The target is a LamB/YcsF family protein from Gammaproteobacteria.

Target sequence: MFVDLNSDLGESFGSWKMGNDDQILPVVTSANIACGFHAGDPLGILKTVRKAVELGVTIGAHVSYPDLVGFGRRNMDLSREELIADVLYQISALDGLAKAAGSKVQYVKPHGAL

Starting minibinder sequence: QNYRNFRQNLWVTVYDPDGRTYPADAEVRQDPRGRLRIDFTVEGEGRTRRFQVIIDAPDLSIAEILRLVLPIILRTIDRIINQ

Computed backbone of the complex, before any changes:
């Protein structure tokens, strides 16, 4: 029998603090990590990724519409090509950070209106 | 460790040895009295079952709260599997 406990993480942006990554990461088995479009700045994301790798937490890309002000919760009328580019960019950006930390992105979980 | 305005979505999936899955969606939030409210649903055997648990534990850290939530969900899923 196997149990997956999953939560959203990495959702602070600079001085805008959101969530409780340091308290949540030791408890979960997988994490949906923000990719910078609804939340998460590069340094904050890298720190979350590094801690996830240290703790053996499976990393997933928490992709969204490019809507920081709306936390990705507003529906956006993007062209198909724009949406594909946005999703690929977010997955690739997070995977680059994950690989730099010694792991990789293993799944995708959409956020908000996406 | 301030859990005022605490709201956390959690997803728990149990994989039994036969490959069946029992996904549970949970929302953990603070009610106005400072109690923790856990609303969760469990999918299984062609049914969706809904549960609500209230925990009067105002001095717990967020990590301790999450460690309490997981056993509650797992025991509920175990009852569904073994009924």
């Amino acid at each position: 029998m196997f149990v997956d406990l999953n939560s959203d993480l990495g959702e602070s942006f600079g001085s805008w603090k959101m969530g409780n990554d340091d308290q949540i990461l030791p408890v979960v088995t997988s994490a949906n990590i923000a990719c910078g479009f609804h939340a998460g700045d590069p340094l904050g994301i890298l720190k979350t990724v590094r801690k996830a790798v240290e703790l053996g937490v499976t990393i997933g890309a928490h992709v969204s519409y490019p809507d920081l002000v709306g936390f990705g919760r507003r529906n956006m009328d993007l062209s198909r090509e724009e949406l594909i580019a946005d999703v690929l960019y977010q997955i690739s950006a997070l995977d680059g950070l994950a690989k730099a930390a010694g792991s990789k992105v293993q799944y995708v979980k959409p956020h908000g209106a996406l | 460790q301030n859990y005022r305005n605490f709201r956390q979505n959690l997803w728990v999936t149990v994989y039994d040895p036969d490959g069946r899955t029992y996904p549970a969606d949970a929302e953990v939030r603070q009610d106005p009295r400072g109690r923790l409210r856990i609303d969760f649903t469990v999918e299984g055997e062609g049914r969706t079952r809904r549960f609500q648990v209230i925990i009067d534990a105002p001095d717990l850290s967020i990590a301790e709260i999450l460690r309490l939530v997981l056993p509650i969900i797992l025991r509920t899923i175990d009852r569904i599997i073994n009924q």

All structures and binding outcomes here are computed predictions, not measurements.

## Design 1

What do N9Q, L10V and Y15F, all on the binder's first strand, do to binding?

Result: Predicted affinity is much lower. In the starting binder, N9 brushes target N6 and S7, L10 rests against target L5, and Y15 pairs its backbone with target F2. The variant cannot be placed reliably, so no single swap can be blamed.

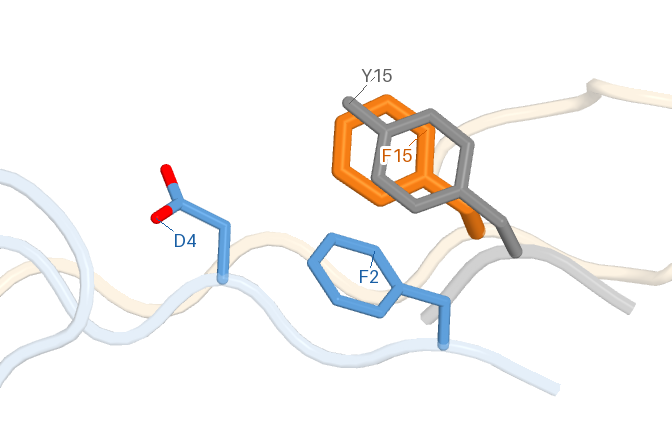
Y15F beside target F2 and D4, with the old side chain gray, the new one orange and target residues blue. Dashes in these pictures mark polar contacts in a single prediction; the description keeps to bonds found in a majority of the models.

## Design 2

What about W11Y and D16L on the first strand, with Q30L on the second?

Result: The modelled interface improves greatly. Y11 keeps the tryptophan's backbone bond to target N6, gives up target S7, reaches target K109 and hydrogen-bonds to target D8. L16 meets target M1, where aspartate had no steady partner, while position 30 stays out of contact. A new hydroxyl and a hydrophobic neighbour for methionine may both help. All three swaps carry forward into the parent sequence, the best so far.

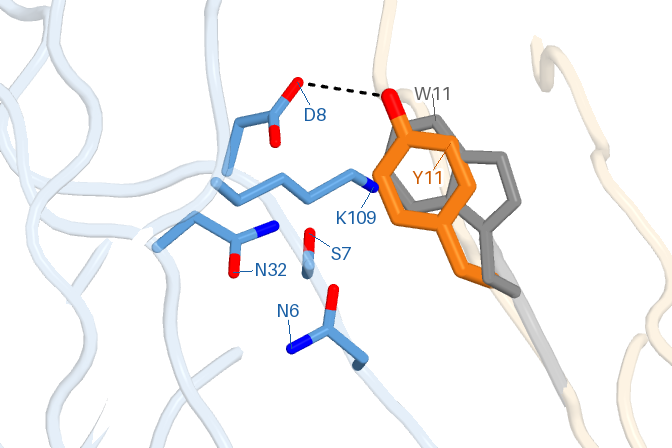
W11Y with target N6, S7, D8 and K109.

## Design 3

How do first-strand R7S and Q8R fare alongside the loop swap A57R?

Result: They are predicted to weaken binding sharply. S7 removes a positive charge near target R73, R8 adds a bond to the backbone of target D8, and R57 makes no steady contact. However, binder I62 loses target Q23 and binder Y11 stops packing against target D8, which may outweigh those gains.

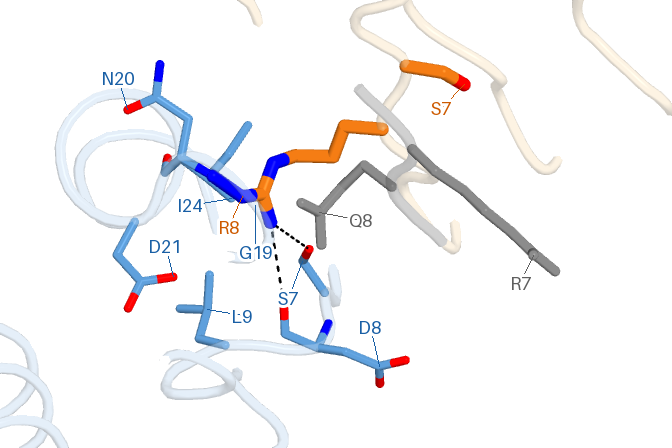
Q8R and R7S with target S7, D8, G19 and I24.

## Design 4

What follows from Q8F and L16G on the first strand, plus L70I on the helix?

Result: The modelled interface deteriorates markedly. Phenylalanine cannot supply glutamine's hydrogen bond to target S7, and glycine has no side chain to offer target M1. Either loss could matter, whereas I70 still meets target L5.

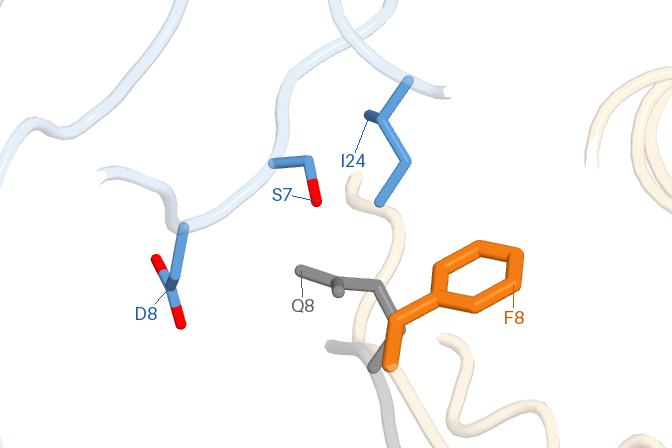
Q8F near target S7, D8 and I24.

## Design 5

Suppose the strand takes R7E and Y11F, and the helix L66I?

Result: Predicted affinity is lower. F11 keeps the backbone bond to target N6 but loses target D8 and K109. Since I66 retains target I24 and V27, and E7 has no steady partner, the missing hydroxyl is a plausible cause.

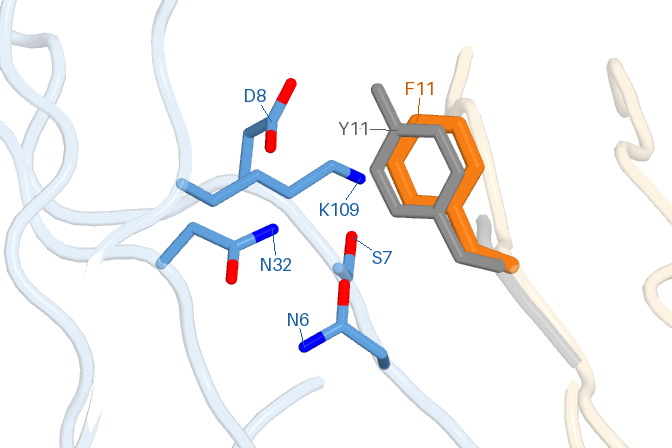
Y11F among target N6, S7, D8 and K109.

## Design 6

Where do the strand swaps V12M and Y15N lead, together with helix A63L?

Result: Binding is predicted to weaken greatly. M12 settles against target V3 and L5, and N15 bonds to target D4, while L63 trades target Q23 for V27. The binder shifts, and its L16 and L66 lose target M1 and I24 respectively. The new contacts apparently do not compensate.

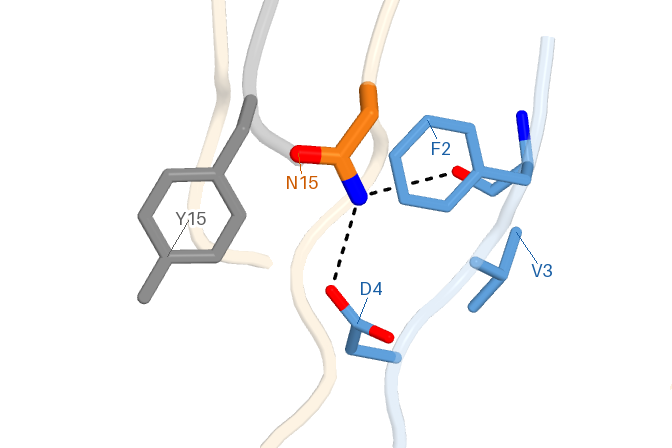
Y15N beside target F2, V3 and D4.

## Design 7

What happens with L10K and Y15R on the strand and L70V on the helix?

Result: Predicted affinity falls steeply, and no dependable placement emerges. In the parent sequence, L10 and L70 lie by target L5, and Y15 against target F2. Charges may suit these hydrophobic neighbours poorly.

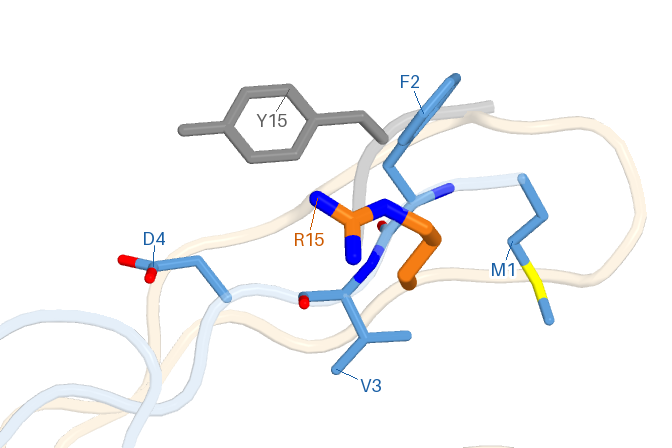
Y15R laid onto the parent's pose, beside target M1, F2, V3 and D4.

## Design 8

How does the binder respond to strand R7H with helix L66F and R67K?

Result: The modelled interface deteriorates severely. Binder L66 touched target I24 and V27, and R67 leaned on that same valine, but none of the new residues holds a steady contact. Binder L70 and L74 also lose their partners, suggesting that the helix no longer seats properly.

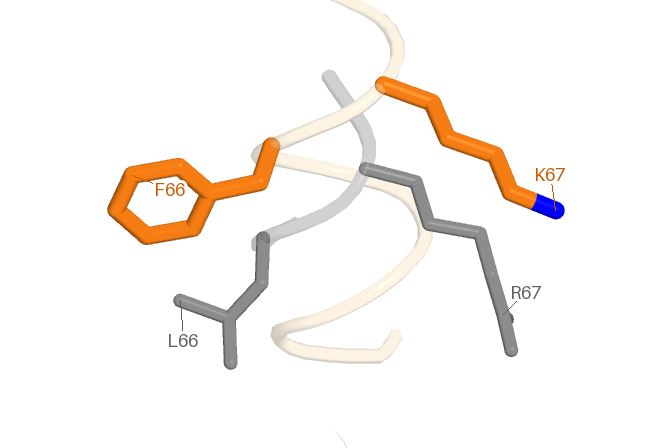
L66F and R67K with the old binder laid onto the new pose, and no target residue near enough to draw.

## Design 9

And if helix R67K and L74Y accompany strand Y15T?

Result: Predicted affinity is far lower. T15 keeps target F2, K67 keeps target V27, and Y74 spans target M1 and V3. Yet binder V14 and L16 lose target M1, perhaps displaced by the new ring, and binder L66 loses target I24.

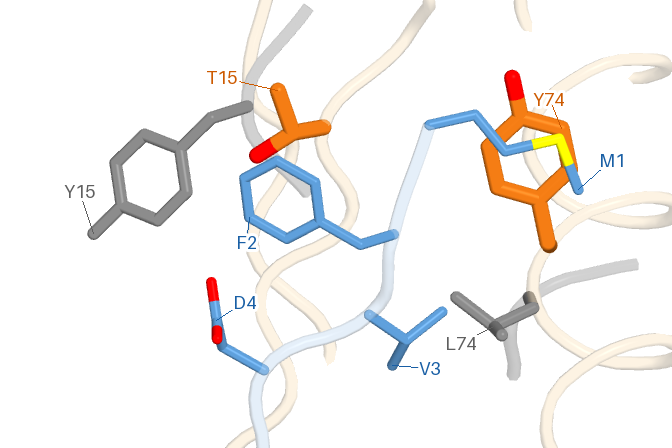
Y15T and L74Y with target M1, F2, V3 and D4.

## Design 10

What comes of Y11V and V14Y on the strand, with L74A on the helix?

Result: These swaps are predicted to weaken binding greatly. V11 retains only the backbone bond to target N6, and A74 loses target V3, which Y14 now reaches. Shortening the side chains at 11 and 74 probably costs more than Y14 returns.

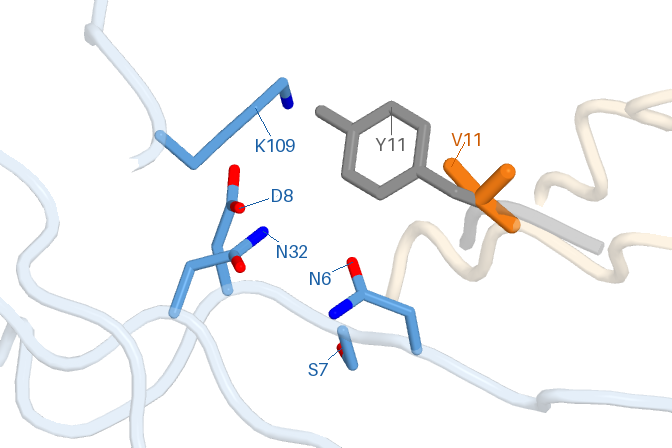
Y11V near target N6, D8 and K109.

## Design 11

What is the effect of strand L10T with helix I62N and A63V?

Result: Predicted affinity drops sharply. Binder I62 and A63 both held target Q23 through packing and backbone hydrogen bonds, while L10 grazed the target strand. The variant has no trustworthy pose, leaving the cause open.

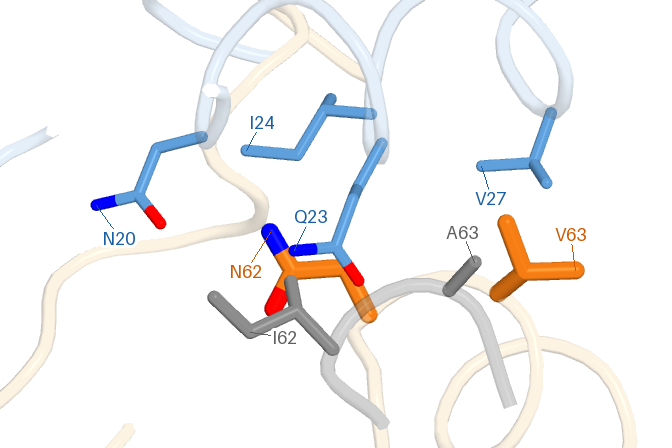
I62N and A63V laid onto the parent's pose, near target N20, Q23, I24 and V27.

## Design 12

How do larger side chains fare: V14I and Y15W on the strand, L70W on the helix?

Result: The modelled interface deteriorates greatly. Each keeps its partner, target M1, F2 and L5 respectively, but binder L66 leaves target I24. Although contacts appear elsewhere, the bulk may disturb the helix's fit.

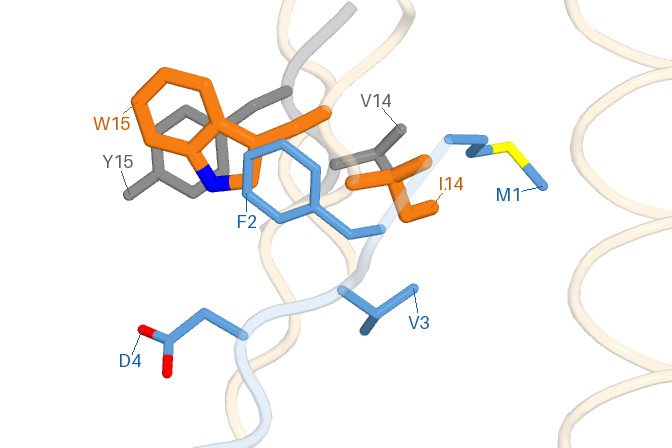
Y15W and V14I beside target M1, F2, V3 and D4.

## Design 13

What about P32S in a loop, Q52T on the fourth strand and E64D on the helix?

Result: Binding is predicted to weaken. None of these positions steadily touches the target before or after, so the contacts offer no explanation.

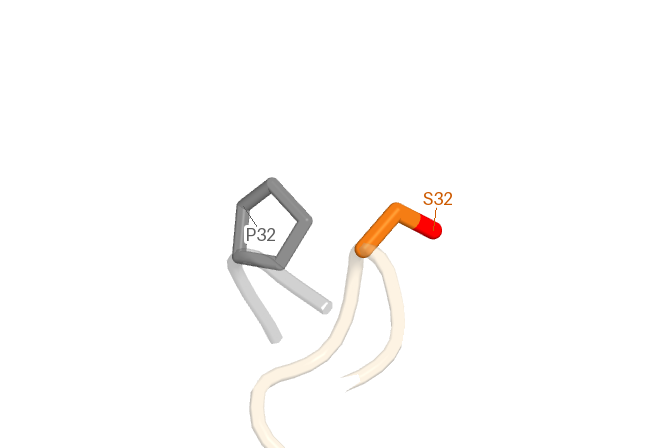
P32S, with no target residue close enough to draw.

## Design 14

What do I62A, A63V and R67H do together on the helix?

Result: Predicted affinity is much lower. Binder positions 62 and 63 give up target Q23 and only skim target I24 and V27. H67 loses target V27, and binder L74 loses target V3. The helix seems to loosen along its length.

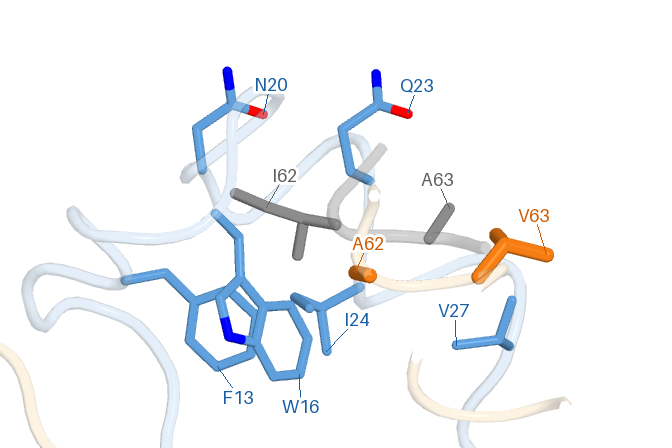
I62A and A63V with target N20, Q23, I24 and V27.

## Design 15

Suppose the first strand takes F6W, the fourth V53A and the helix D78R?

Result: The swaps are predicted to strengthen binding. None of these positions had a steady partner. Now W6 grazes target N20 and R78 grazes target M1, while A53 stays clear and binder Y11 loses its packing with target D8. Such light contacts do not clearly explain the gain. All three swaps join the parent sequence.

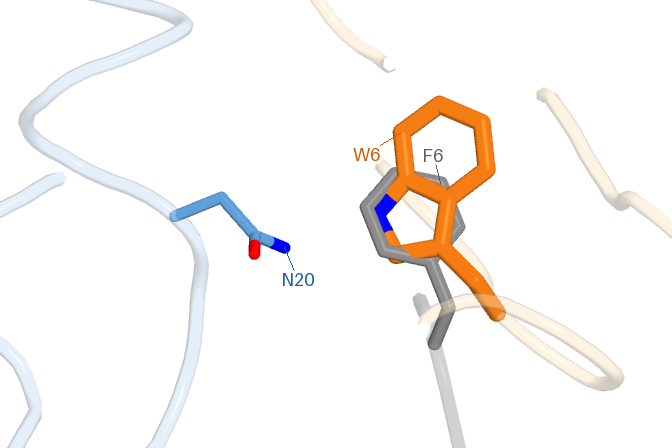
F6W near target N20.

## Design 16

How does this parent sequence take first-strand R7Y, third-strand I38V and helix L66V?

Result: The modelled interface deteriorates. Binder positions 7 and 38 remain out of contact, while the shorter V66 exchanges target I24 for V27. Leucine's reach may matter, even though binder I62 picks up target I24.

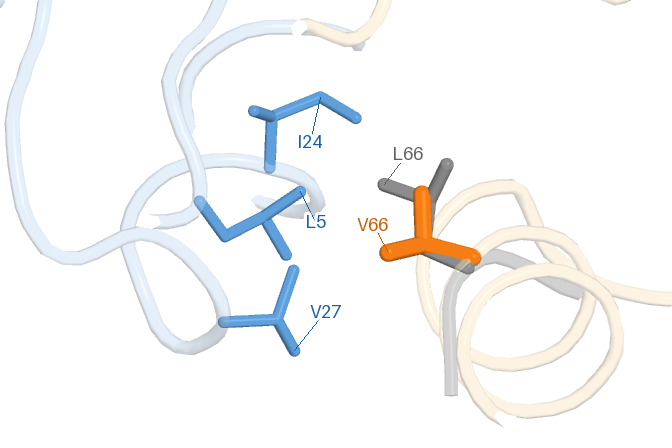
L66V among target L5, I24 and V27.

## Design 17

What follows from strand L10N, loop P17A and helix A63M?

Result: Predicted affinity is far lower, with no reliable pose. The old residues only brushed the target: L10 near target L5, P17 at target M1, and A63 at target Q23 and V27. Those faint contacts leave the loss unexplained.

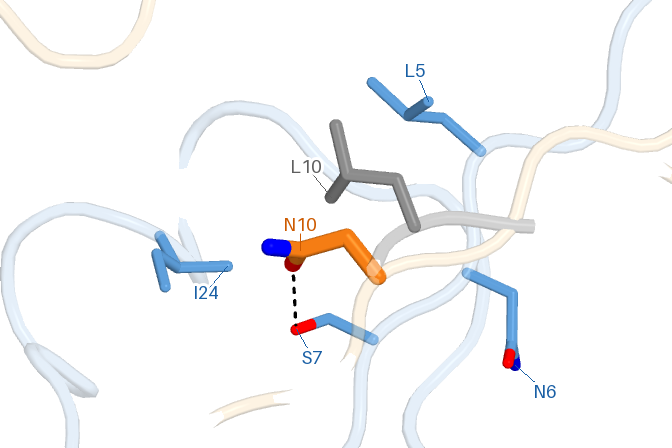
L10N with target L5, N6, S7 and I24.

## Design 18

And third-strand I38V with V69A and P71R on the helix?

Result: Predicted affinity is essentially unchanged. These positions have no steady target partner either way, although binder Q8 gains a bond to the backbone of target D8. The parent sequence stays as it is.

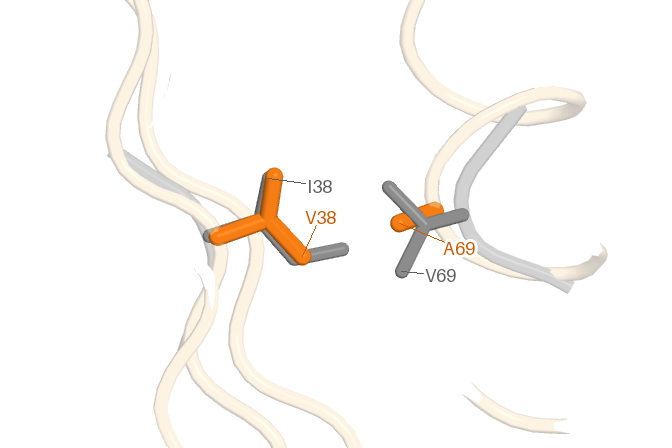
I38V and V69A, with no target residue near enough to show.

## What the predictions favor

The best overall is design 15, which carries F6W, W11Y, D16L, Q30L, V53A and D78R. Its interface is confidently modelled, and its predicted affinity is much higher than at the start.

Final sequence: QNYRNWRQNLYVTVYLPDGRTYPADAEVRLDPRGRLRIDFTVEGEGRTRRFQAIIDAPDLSIAEILRLVLPIILRTIRRIINQ

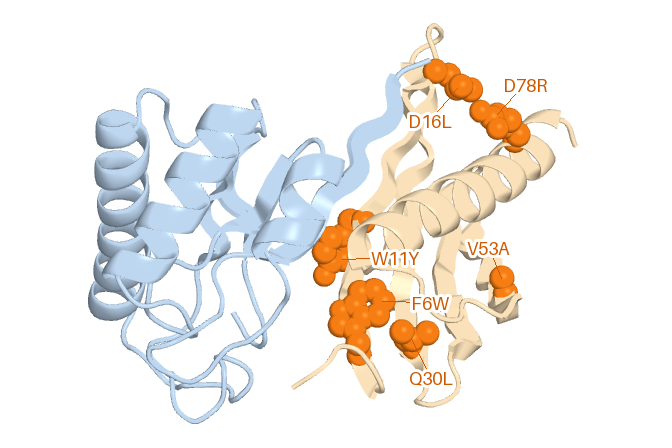
The final complex, with the target pale blue, the binder pale orange and side chains that differ from the start as orange spheres.

The predictions favor a binder strand whose backbone at 11, 13 and 15 pairs with target N6, D4 and F2. Along it, they favor glutamine at 8 to bond with target S7, tyrosine at 11 to reach polar target N6 and K109, tyrosine at 15 against target F2, and hydrophobic V14 and L16 around target M1.

On the helix, they favor I62 at target N20 and Q23, the long R67 against target V27, and leucines at 66, 70 and 74 against target I24, L5 and V3.

Because the swaps come in groups, each preference is an inference. Still, the predictions argue against replacing binder L10, since every such design lacks a reliable pose, and against replacing its Y11 or Y15, putting aromatic rings in place of those helix leucines, or gaining new contacts at the expense of established ones.